Target, a GNAT family N-acetyltransferase from Yersinia: MSEYYFRLALKSDIAFIMSEVITGASKKVFTSSLCSPTEAKQFEKNLIKIVELASAGRSMADYLYICAADSDDAPVGFMLITGVNGAGGKANHLELRMIGVKNNLRRKGIASLMVTEMLSGNPAQPFVAHCLPAASSMASLLSKYGFYDIDITKGGKRTLQKLPS

Starting design, an 87-residue minibinder: VEKPRRQAREQLEEAREVFRKLGLDPDLSDLYRFIDTANLSELRMFQFHAKPFILKLKYILRKGEPDAKEQARQALENFREIVRGIR

Folding the sequences together gives this model.
Amino acid sequence: MSEYYFRLALKSDIAFIMSEVITGASKKVFTSSLCSPTEAKQFEKNLIKIVELASAGRSMADYLYICAADSDDAPVGFMLITGVNGAGGKANHLELRMIGVKNNLRRKGIASLMVTEMLSGNPAQPFVAHCLPAASSMASLLSKYGFYDIDITKGGKRTLQKLPS
Amino acid sequence: VEKPRRQAREQLEEAREVFRKLGLDPDLSDLYRFIDTANLSELRMFQFHAKPFILKLKYILRKGEPDAKEQARQALENFREIVRGIR
């Protein structure tokens, strides 16, 4: 029995996610614009919409997942994954938009568990992830799971891809 | 081609009955649409859109009563068969 399990985010998880997003933005792991109260509020409203649509069974393309501790159901990590339809003859893919682990937890393999869960649930889909320069640990982890760079911007933002195996 | 789609629909209907026995009534309309109309790239999206329902069943496997766990195992197997038959 794993110490952690996965579920869709609930409205009660939004405070946890926003705390981790703001912390990540302050460390430039996520876009620093989210340090702005106005931008953070808009992002929070978007997360609430995603949660509301998912609870109604009406998700459009965005799924917000929680990794929760089995003992008390408390959130310890989150992932935002978007399904991207390929227009103009391009293939569909999944985008790992954000991934975060509770800031005060030691290295306990939670990020690896989340990446494994994402990949095992979608074995036939290509994945794309964008890592800001400060997200080097996440980029390194994704590389261990078969992601490779397909682009690097002048500012050092990496685009990583994993093709289906 | 028509036989694999019919089999996938039958599996999804069995899973729907399991949800109903568990006191749930999920909106499966997107999953039925993927089975009925999907080309190959759309079929790949079935698993992505099925994930919320699969996670609910896995939660029941962790914390549900024995009868509910057995029902959840059945529905999870129904989803596995759909994925296997679509590939």
């Amino acid at each position: 029995m794993s110490e952690y399990y996965f579920r869709l985010a609930l409205k009660s998880d939004i405070a946890f996610i926003m705390s981790e997003v703001i912390t990540g933005a302050s460390k430039k792991v996520f876009t620093s614009s989210l340090c702005s109260p106005t931008e953070a509020k808009q992002f929070e409203k978007n997360l609430i919409k995603i949660v509301e649509l998912a609870s109604a069974g009406r998700s459009m393309a965005d799924y917000l997942y929680i990794c929760a501790a089995d003992s008390d159901d408390a959130p310890v990590g989150f992932m935002l994954i978007t399904g991207v339809n390929g227009a103009g003859g391009k293939a569909n893919h999944l985008e790992l938009r954000m991934i975060g682990v509770k800031n005060n937890l030691r290295r306990k393999g939670i990020a690896s568990l989340m990446v494994t869960e994402m990949l095992s649930g979608n074995p036939a889909q290509p994945f794309v992830a964008h890592c800001l320069p400060a997200a080097s640990s996440m980029a390194s982890l994704l590389s261990k799971y078969g992601f490779y760079d397909i682009d690097i911007t002048k500012g050092g933002k990496r685009t990583l891809q994993k093709l289906p195996s | 081609v028509e036989k694999p789609r019919r089999q996938a629909r039958e599996q999804l209907e069995e899973a729907r009955e399991v949800f109903r026995k568990l006191g749930l009534d999920p909106d499966l309309s997107d999953l039925y649409r993927f089975i009925d109309t999907a080309n190959l790239s759309e079929l790949r999206m079935f698993q992505f859109h099925a994930k919320p329902f699969i996670l609910k069943l896995k939660y029941i496997l962790r914390k549900g009563e024995p009868d509910a766990k057995e029902q959840a195992r059945q529905a999870l197997e129904n989803f596995r068969e759909i994925v296997r038959g679509i590939r």

The site spans target strands carrying Y5, F6, L8, Y63, Y65 and L94, a helix carrying E117 and G121, and nearby loops that include D70, N92 and P123–Q125. The starting binder meets it mainly through helix 3. None of these binders has been made or assayed, so all structures and outcomes are computed. Each trial is compared with the best design so far, and mutations always refer to the binder.

## Trial 1

What does F48R+P52A do to the starting design?

Result: The pair is predicted to be very damaging. Binder F48 originally lies against the target's A61, Y63, I81, T82, G83 and L94, and binder P52 against L8 and Y63. The variant cannot be placed reliably. Arginine probably suits this largely nonpolar patch poorly, though alanine's smaller surface may also matter.

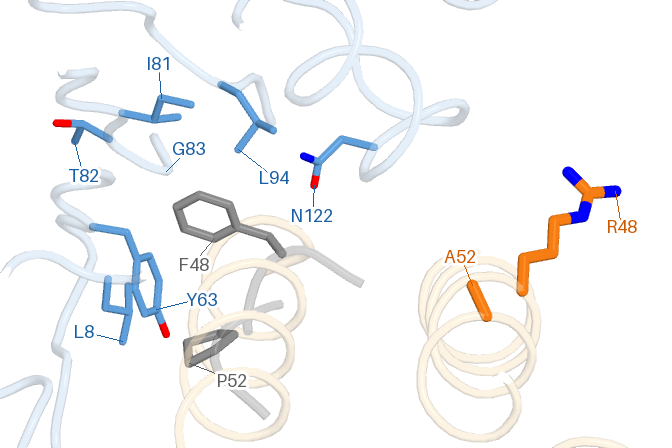
F48R+P52A overlaid on the earlier pose near target L8, Y63 and L94, with old side chains gray, new ones orange and target residues blue. Here and below, any dashes link polar atoms that lie close in one sampled model; some don't hold up in repeat predictions, and the text doesn't count them.

## Trial 2

How does D27L+L55K fare?

Result: Computed binding goes down sharply, with no dependable binding mode. Leucine cannot keep the salt bridge from binder loop residue D27 to the target's R58. Lysine brings a charge to where binder L55 touches the target's F6, R7 and Y65. Either could explain the loss.

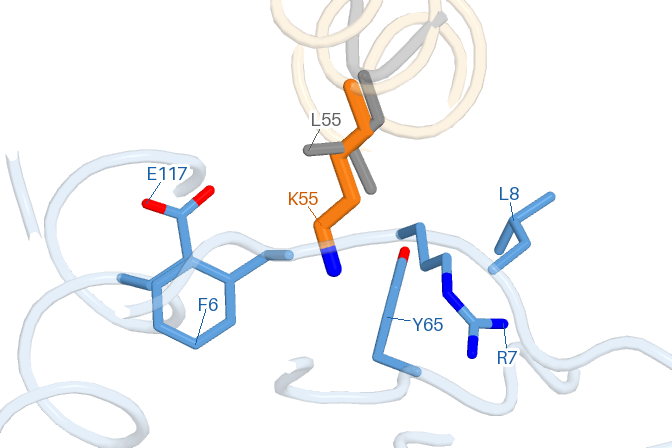
L55K overlaid on the earlier pose, beside target F6, R7 and Y65.

## Trial 3

What follows from D30E+R62K, which preserves both charges?

Result: It is expected to reduce affinity greatly, and the complex becomes uncertain. Binder D30, in helix 2, only grazes the target's S59. Binder R62 does more, contacting the target's M1 and Y5, hydrogen-bonding to the S2 backbone and pairing with D70. Lysine may be unable to replace arginine's flat, branched tip.

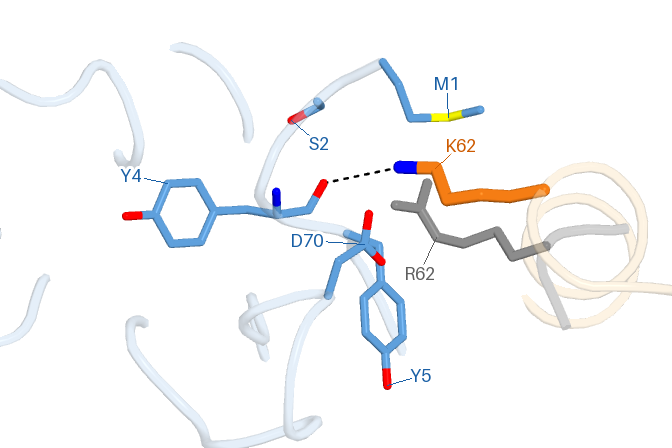
R62K beside target M1, S2, Y5 and D70.

## Trial 4

What is the effect of P52R+Y59H?

Result: This pair is predicted to be harmful, and its placement is unreliable. A long, charged arginine may fit badly where the binder's compact P52 meets target L8 and Y63. Histidine also offers a smaller ring than binder Y59 presents to target Y5.

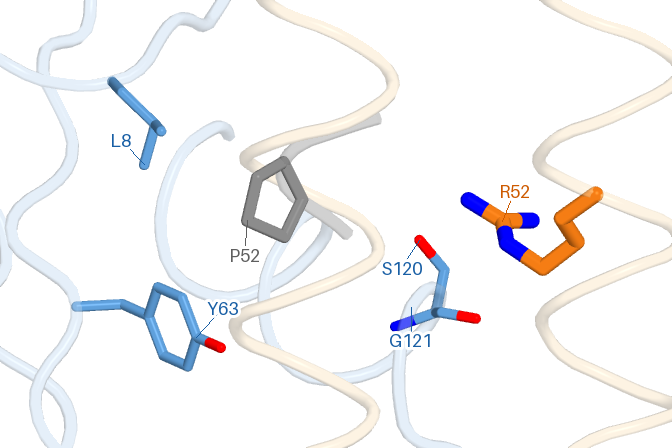
P52R overlaid on the earlier pose, near target L8 and Y63.

## Trial 5

How does the complex respond to L55V+R62K?

Result: The pair is predicted to destabilize it severely, leaving no trustworthy model. Valine stays hydrophobic but is shorter than leucine, and may fall short of the target's F6 and Y65. R62K again puts the contacts around target D70 at risk, so the cause remains shared or unknown.

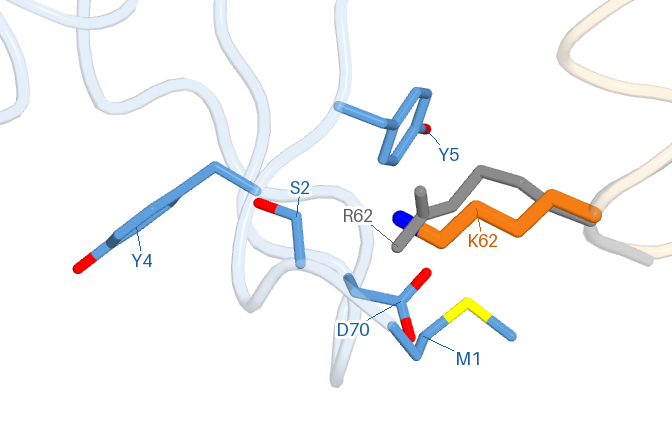
R62K overlaid on the earlier pose, near target Y5 and D70.

## Trial 6

What happens with Q47N+Y59F?

Result: Computed binding drops steeply, and no clear arrangement emerges. Binder Q47 only brushes the target's G121–A124, while binder Y59 rests against target Y5. The mutations remove just a methylene and a hydroxyl, and the known contacts do not explain so large a loss.

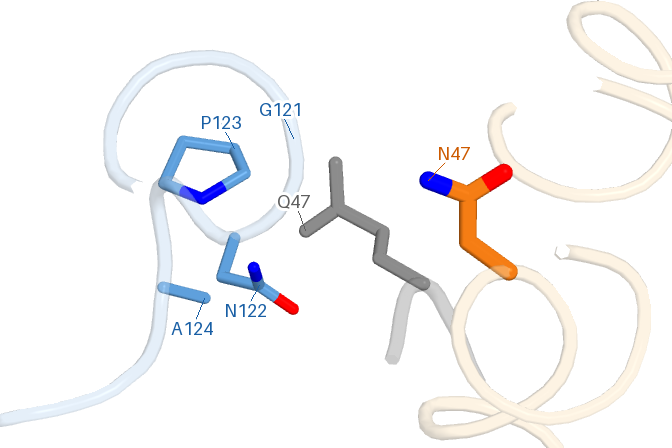
Q47N beside target G121, N122, P123 and A124.

## Trial 7

Where does Q47T+L55T leave the design?

Result: These mutations are predicted to be highly damaging, with the binder's position unresolved. Threonine at 55 is shorter and more polar than leucine, plausibly a poor partner for the target's F6 and Y65 rings. Shortening binder Q47 near target P123 may contribute.

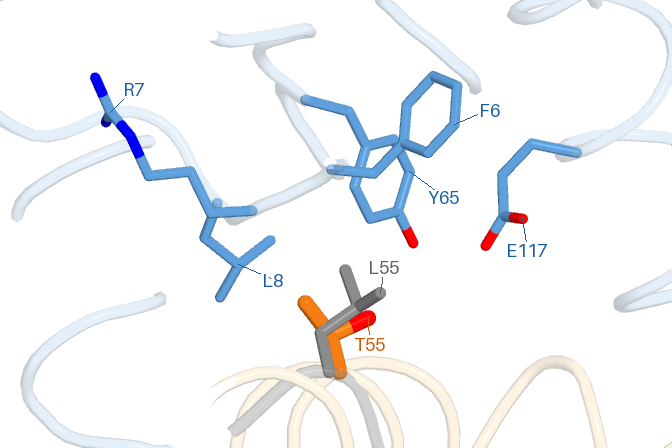
L55T overlaid on the earlier pose, near target F6 and Y65.

## Trial 8

What does E42Q+L55F bring?

Result: It is expected to reduce affinity substantially and yields no convincing complex. Binder E42 has only a marginal contact with target N92, which makes position 55 the likelier cause. A rigid phenyl ring may not fit the space leucine fills beside target F6 and Y65.

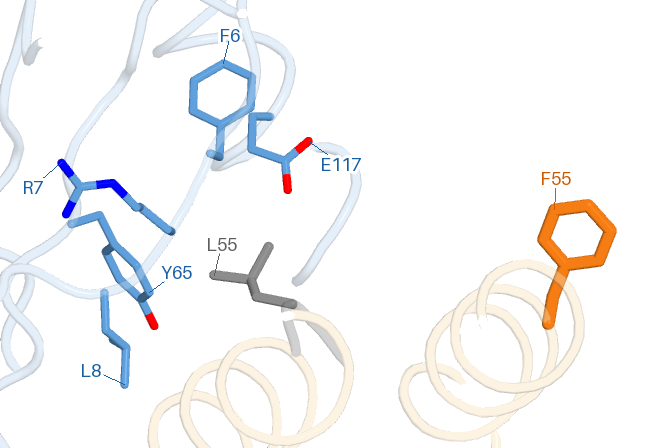
L55F overlaid on the earlier pose, beside target F6, R7 and Y65.

## Trial 9

How does F48E+L55M compare?

Result: The pair is predicted to be very harmful, and the binder finds no reliable position. Glutamate would put a carboxylate against the target's Y63, I81 and L94, where shedding water is probably costly. Methionine resembles leucine, but its own effect cannot be separated here.

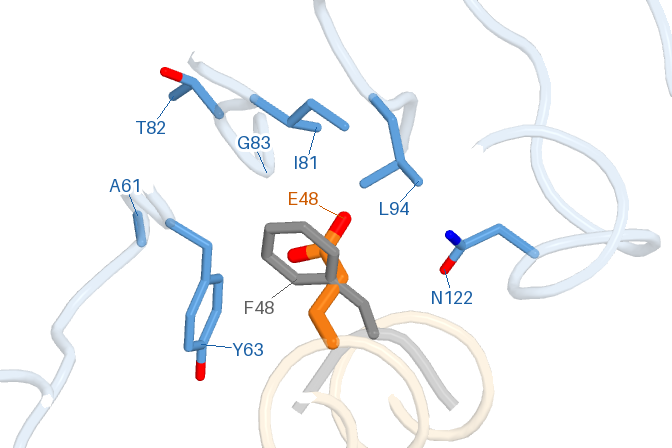
F48E overlaid on the earlier pose, among target Y63, I81 and L94.

## Trial 10

What comes of L55V+R87Q?

Result: Computed binding falls a long way, again without a dependable pose. R87, the binder's last residue, hardly reaches target P123. Valine has now fared badly with different partner mutations, which suggests that leucine's reach toward target F6 and Y65 matters.

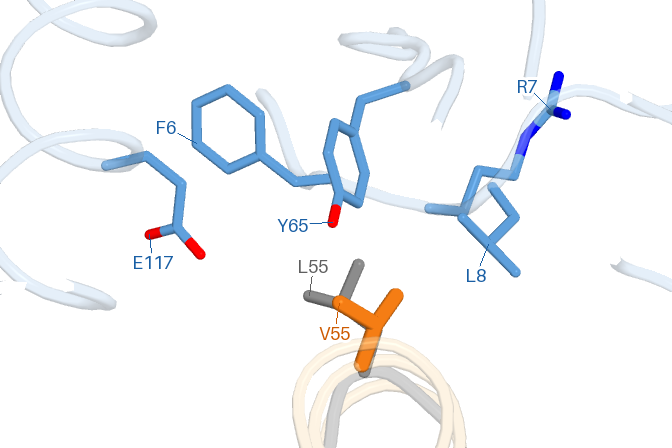
L55V overlaid on the earlier pose, near target F6 and Y65.

## Trial 11

What does V1G+S41D do?

Result: It is expected to enhance affinity, and both mutations are carried forward in a new best design so far. Binder position 1 has no lasting target contact before or after. In helix 3, S41's backbone hydrogen bond to target N92 gives way to D41 resting against target A91, and binder R44 gains contact with target A124. A better fit along these loops is plausible, but neither mutation is tested alone.

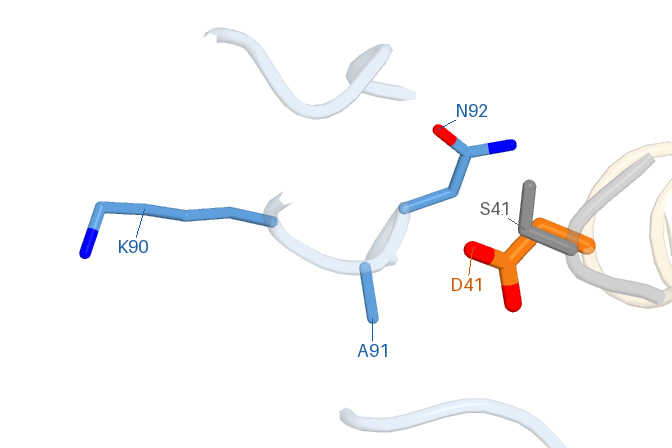
S41D beside target K90, A91 and N92.

## Trial 12

How does this design respond to F48A+K63R?

Result: The pair is predicted to destabilize the complex greatly, leaving its geometry uncertain. Alanine removes the ring that covers the target's Y63, I81, G83 and L94, probably leaving a gap. Arginine retains the charge of binder K63, which pairs with target D70 and D73, but may not retain its geometry.

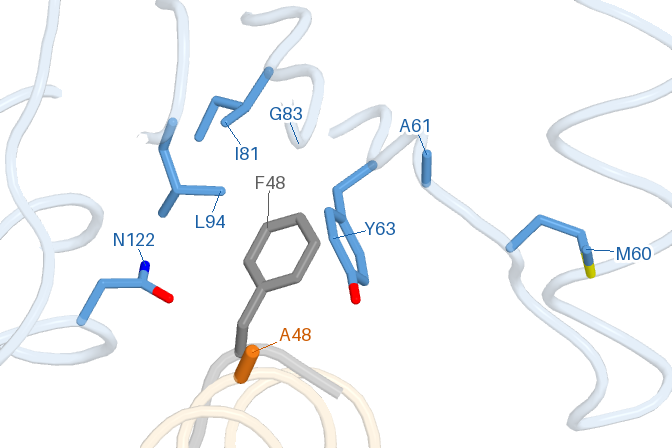
F48A among target Y63, I81, G83 and L94.

## Trial 13

What is the outcome of D41S+R62K?

Result: Computed binding goes down markedly. Binder S41 trades the contact with target A91 for its former backbone bond to N92. Binder K62 keeps the salt bridge to target D70 and the contact with Y5, but loses M1 and the S2 backbone bond. This loss exceeds the gain in trial 11, suggesting that R62K adds a cost beyond the reversal at 41.

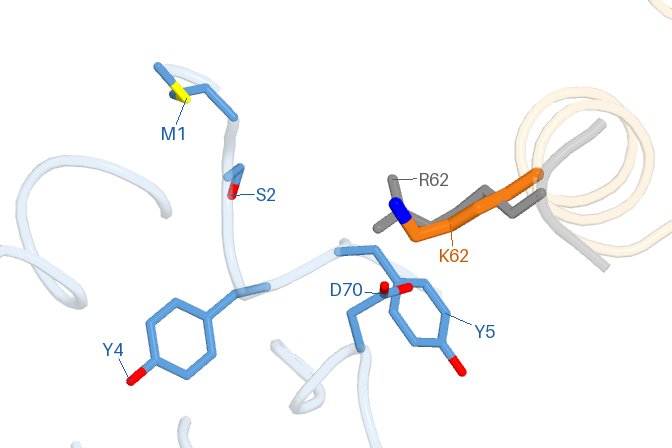
R62K near target M1, S2, Y5 and D70.

## Trial 14

How does D41T+L55F turn out?

Result: It is predicted to be severely damaging, with no well-defined complex. Threonine replaces the binder aspartate beside target A91, and phenylalanine again replaces the leucine beside target F6 and Y65. The repeat supports a poor fit for the ring at 55, without isolating it.

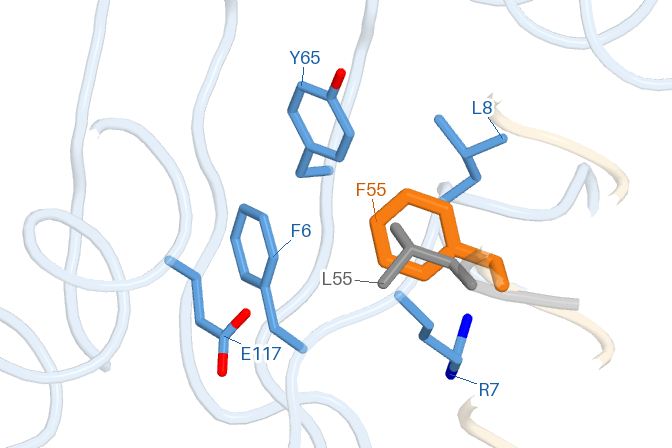
L55F beside target F6, R7 and Y65.

## Trial 15

What follows from Q11F+K21E?

Result: The pair is predicted to be strongly advantageous and is carried forward as the best design so far. Neither of these helix 1 positions previously holds a steady target contact, and E21 still does not. F11 now lies against the target's G121 and P123, where glycine's exposed backbone and proline's ring suit a flat aromatic side chain.

The binder also repositions. Its P4 reaches target A124, its Q7 reaches P123, and its Q47 hydrogen-bonds to the A124 backbone. Meanwhile, binder F48, K51 and L55 lose contact with target G83, Y65 and R7, respectively. Recruiting helix 1 probably outweighs those losses, although K21E may contribute indirectly.

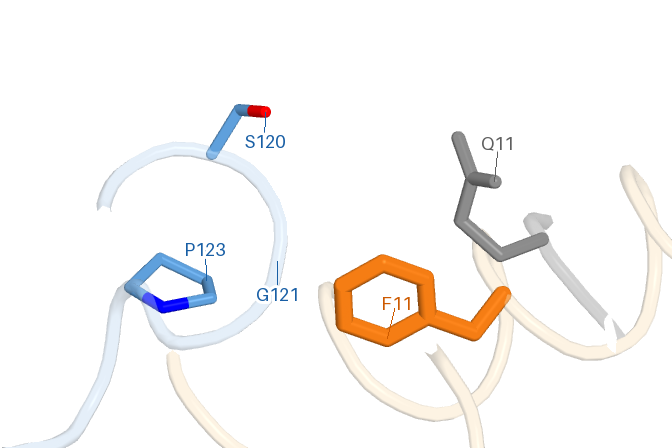
Q11F near target S120, G121 and P123, with the old binder overlaid on the new pose.

## Trial 16

What happens on adding F11Q+F48L?

Result: It is expected to reduce affinity. Binder Q11 hydrogen-bonds to the target's G121 backbone but lacks the ring's contact with P123. Binder L48 keeps target Y63 and L94 but loses A61. Binder H49 loses its packing against target Y63, and binder K56 its bond to the A54 backbone. New contacts from binder K51 to target F6 and binder L55 to target R7 apparently do not compensate. Either missing ring could be responsible.

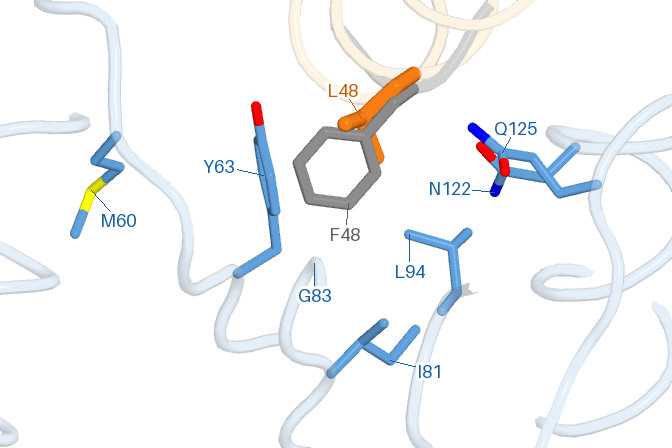
F48L among target Y63, I81 and L94.

## Trial 17

What does Q47N+N78K do?

Result: The pair is predicted to be very harmful. The shorter binder N47 loses the backbone bond to target A124 and only skims G121–P123. In helix 4, binder K78 loses asparagine's contact with target G57. The binder moves, gaining a salt bridge from its D30 to target R58 and contacts from its M45 to target G83 and L94. However, its P4, Q7 and F11 lose their contacts with target A124, P123 and G121, respectively. Glutamine's reach may help hold helix 1 in place, though N78K could share the blame.

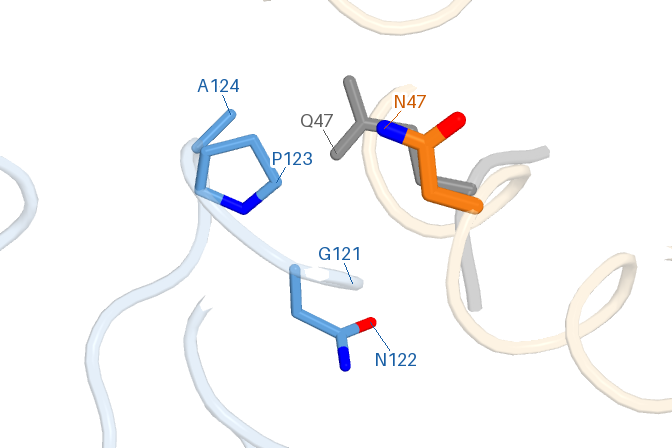
Q47N near target G121, P123 and A124.

## What the predictions favor

The best design overall comes from trial 15 and carries V1G+Q11F+K21E+S41D. Its modelled interface is confident, and its predicted binding is far better than the start's.

Final design: GEKPRRQAREFLEEAREVFRELGLDPDLSDLYRFIDTANLDELRMFQFHAKPFILKLKYILRKGEPDAKEQARQALENFREIVRGIR

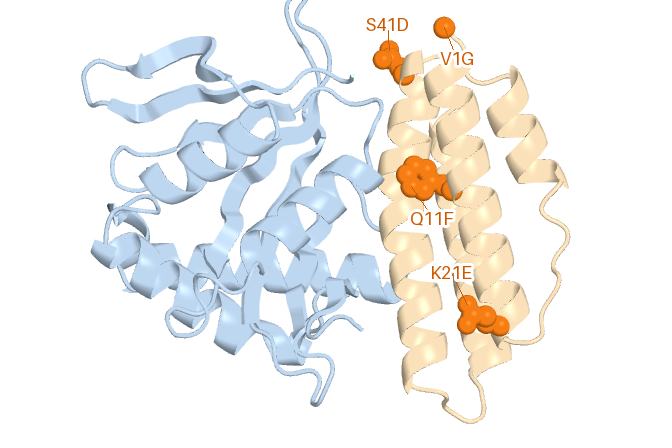
The final complex, with the target pale blue, the binder pale orange and side chains that differ from the start as orange spheres.

The predictions favor a nonpolar core on binder helix 3: an aromatic F48 against target A61, Y63 and L94, a compact P52 against L8 and Y63, and leucine at 55 against F6 and Y65. Binder Y59 extends this surface, meeting target R7 and L10 in the final model.

Around that core, binder R62 pairs with target D70, binder K51 pairs with target E117, and binder H49 hydrogen-bonds to target Y63. The target's G121–Q125 stretch appears to want an aromatic ring at binder position 11, with long polar side chains at 44 and 47 to reach its backbone.

The predictions disfavor charge or lost bulk at 48, replacing P52, changing leucine's size, shape or polarity at 55, shortening Q47 and substituting lysine for R62. Because every trial changes a pair of residues, these preferences remain inferences, best supported where a pattern recurs with different partners.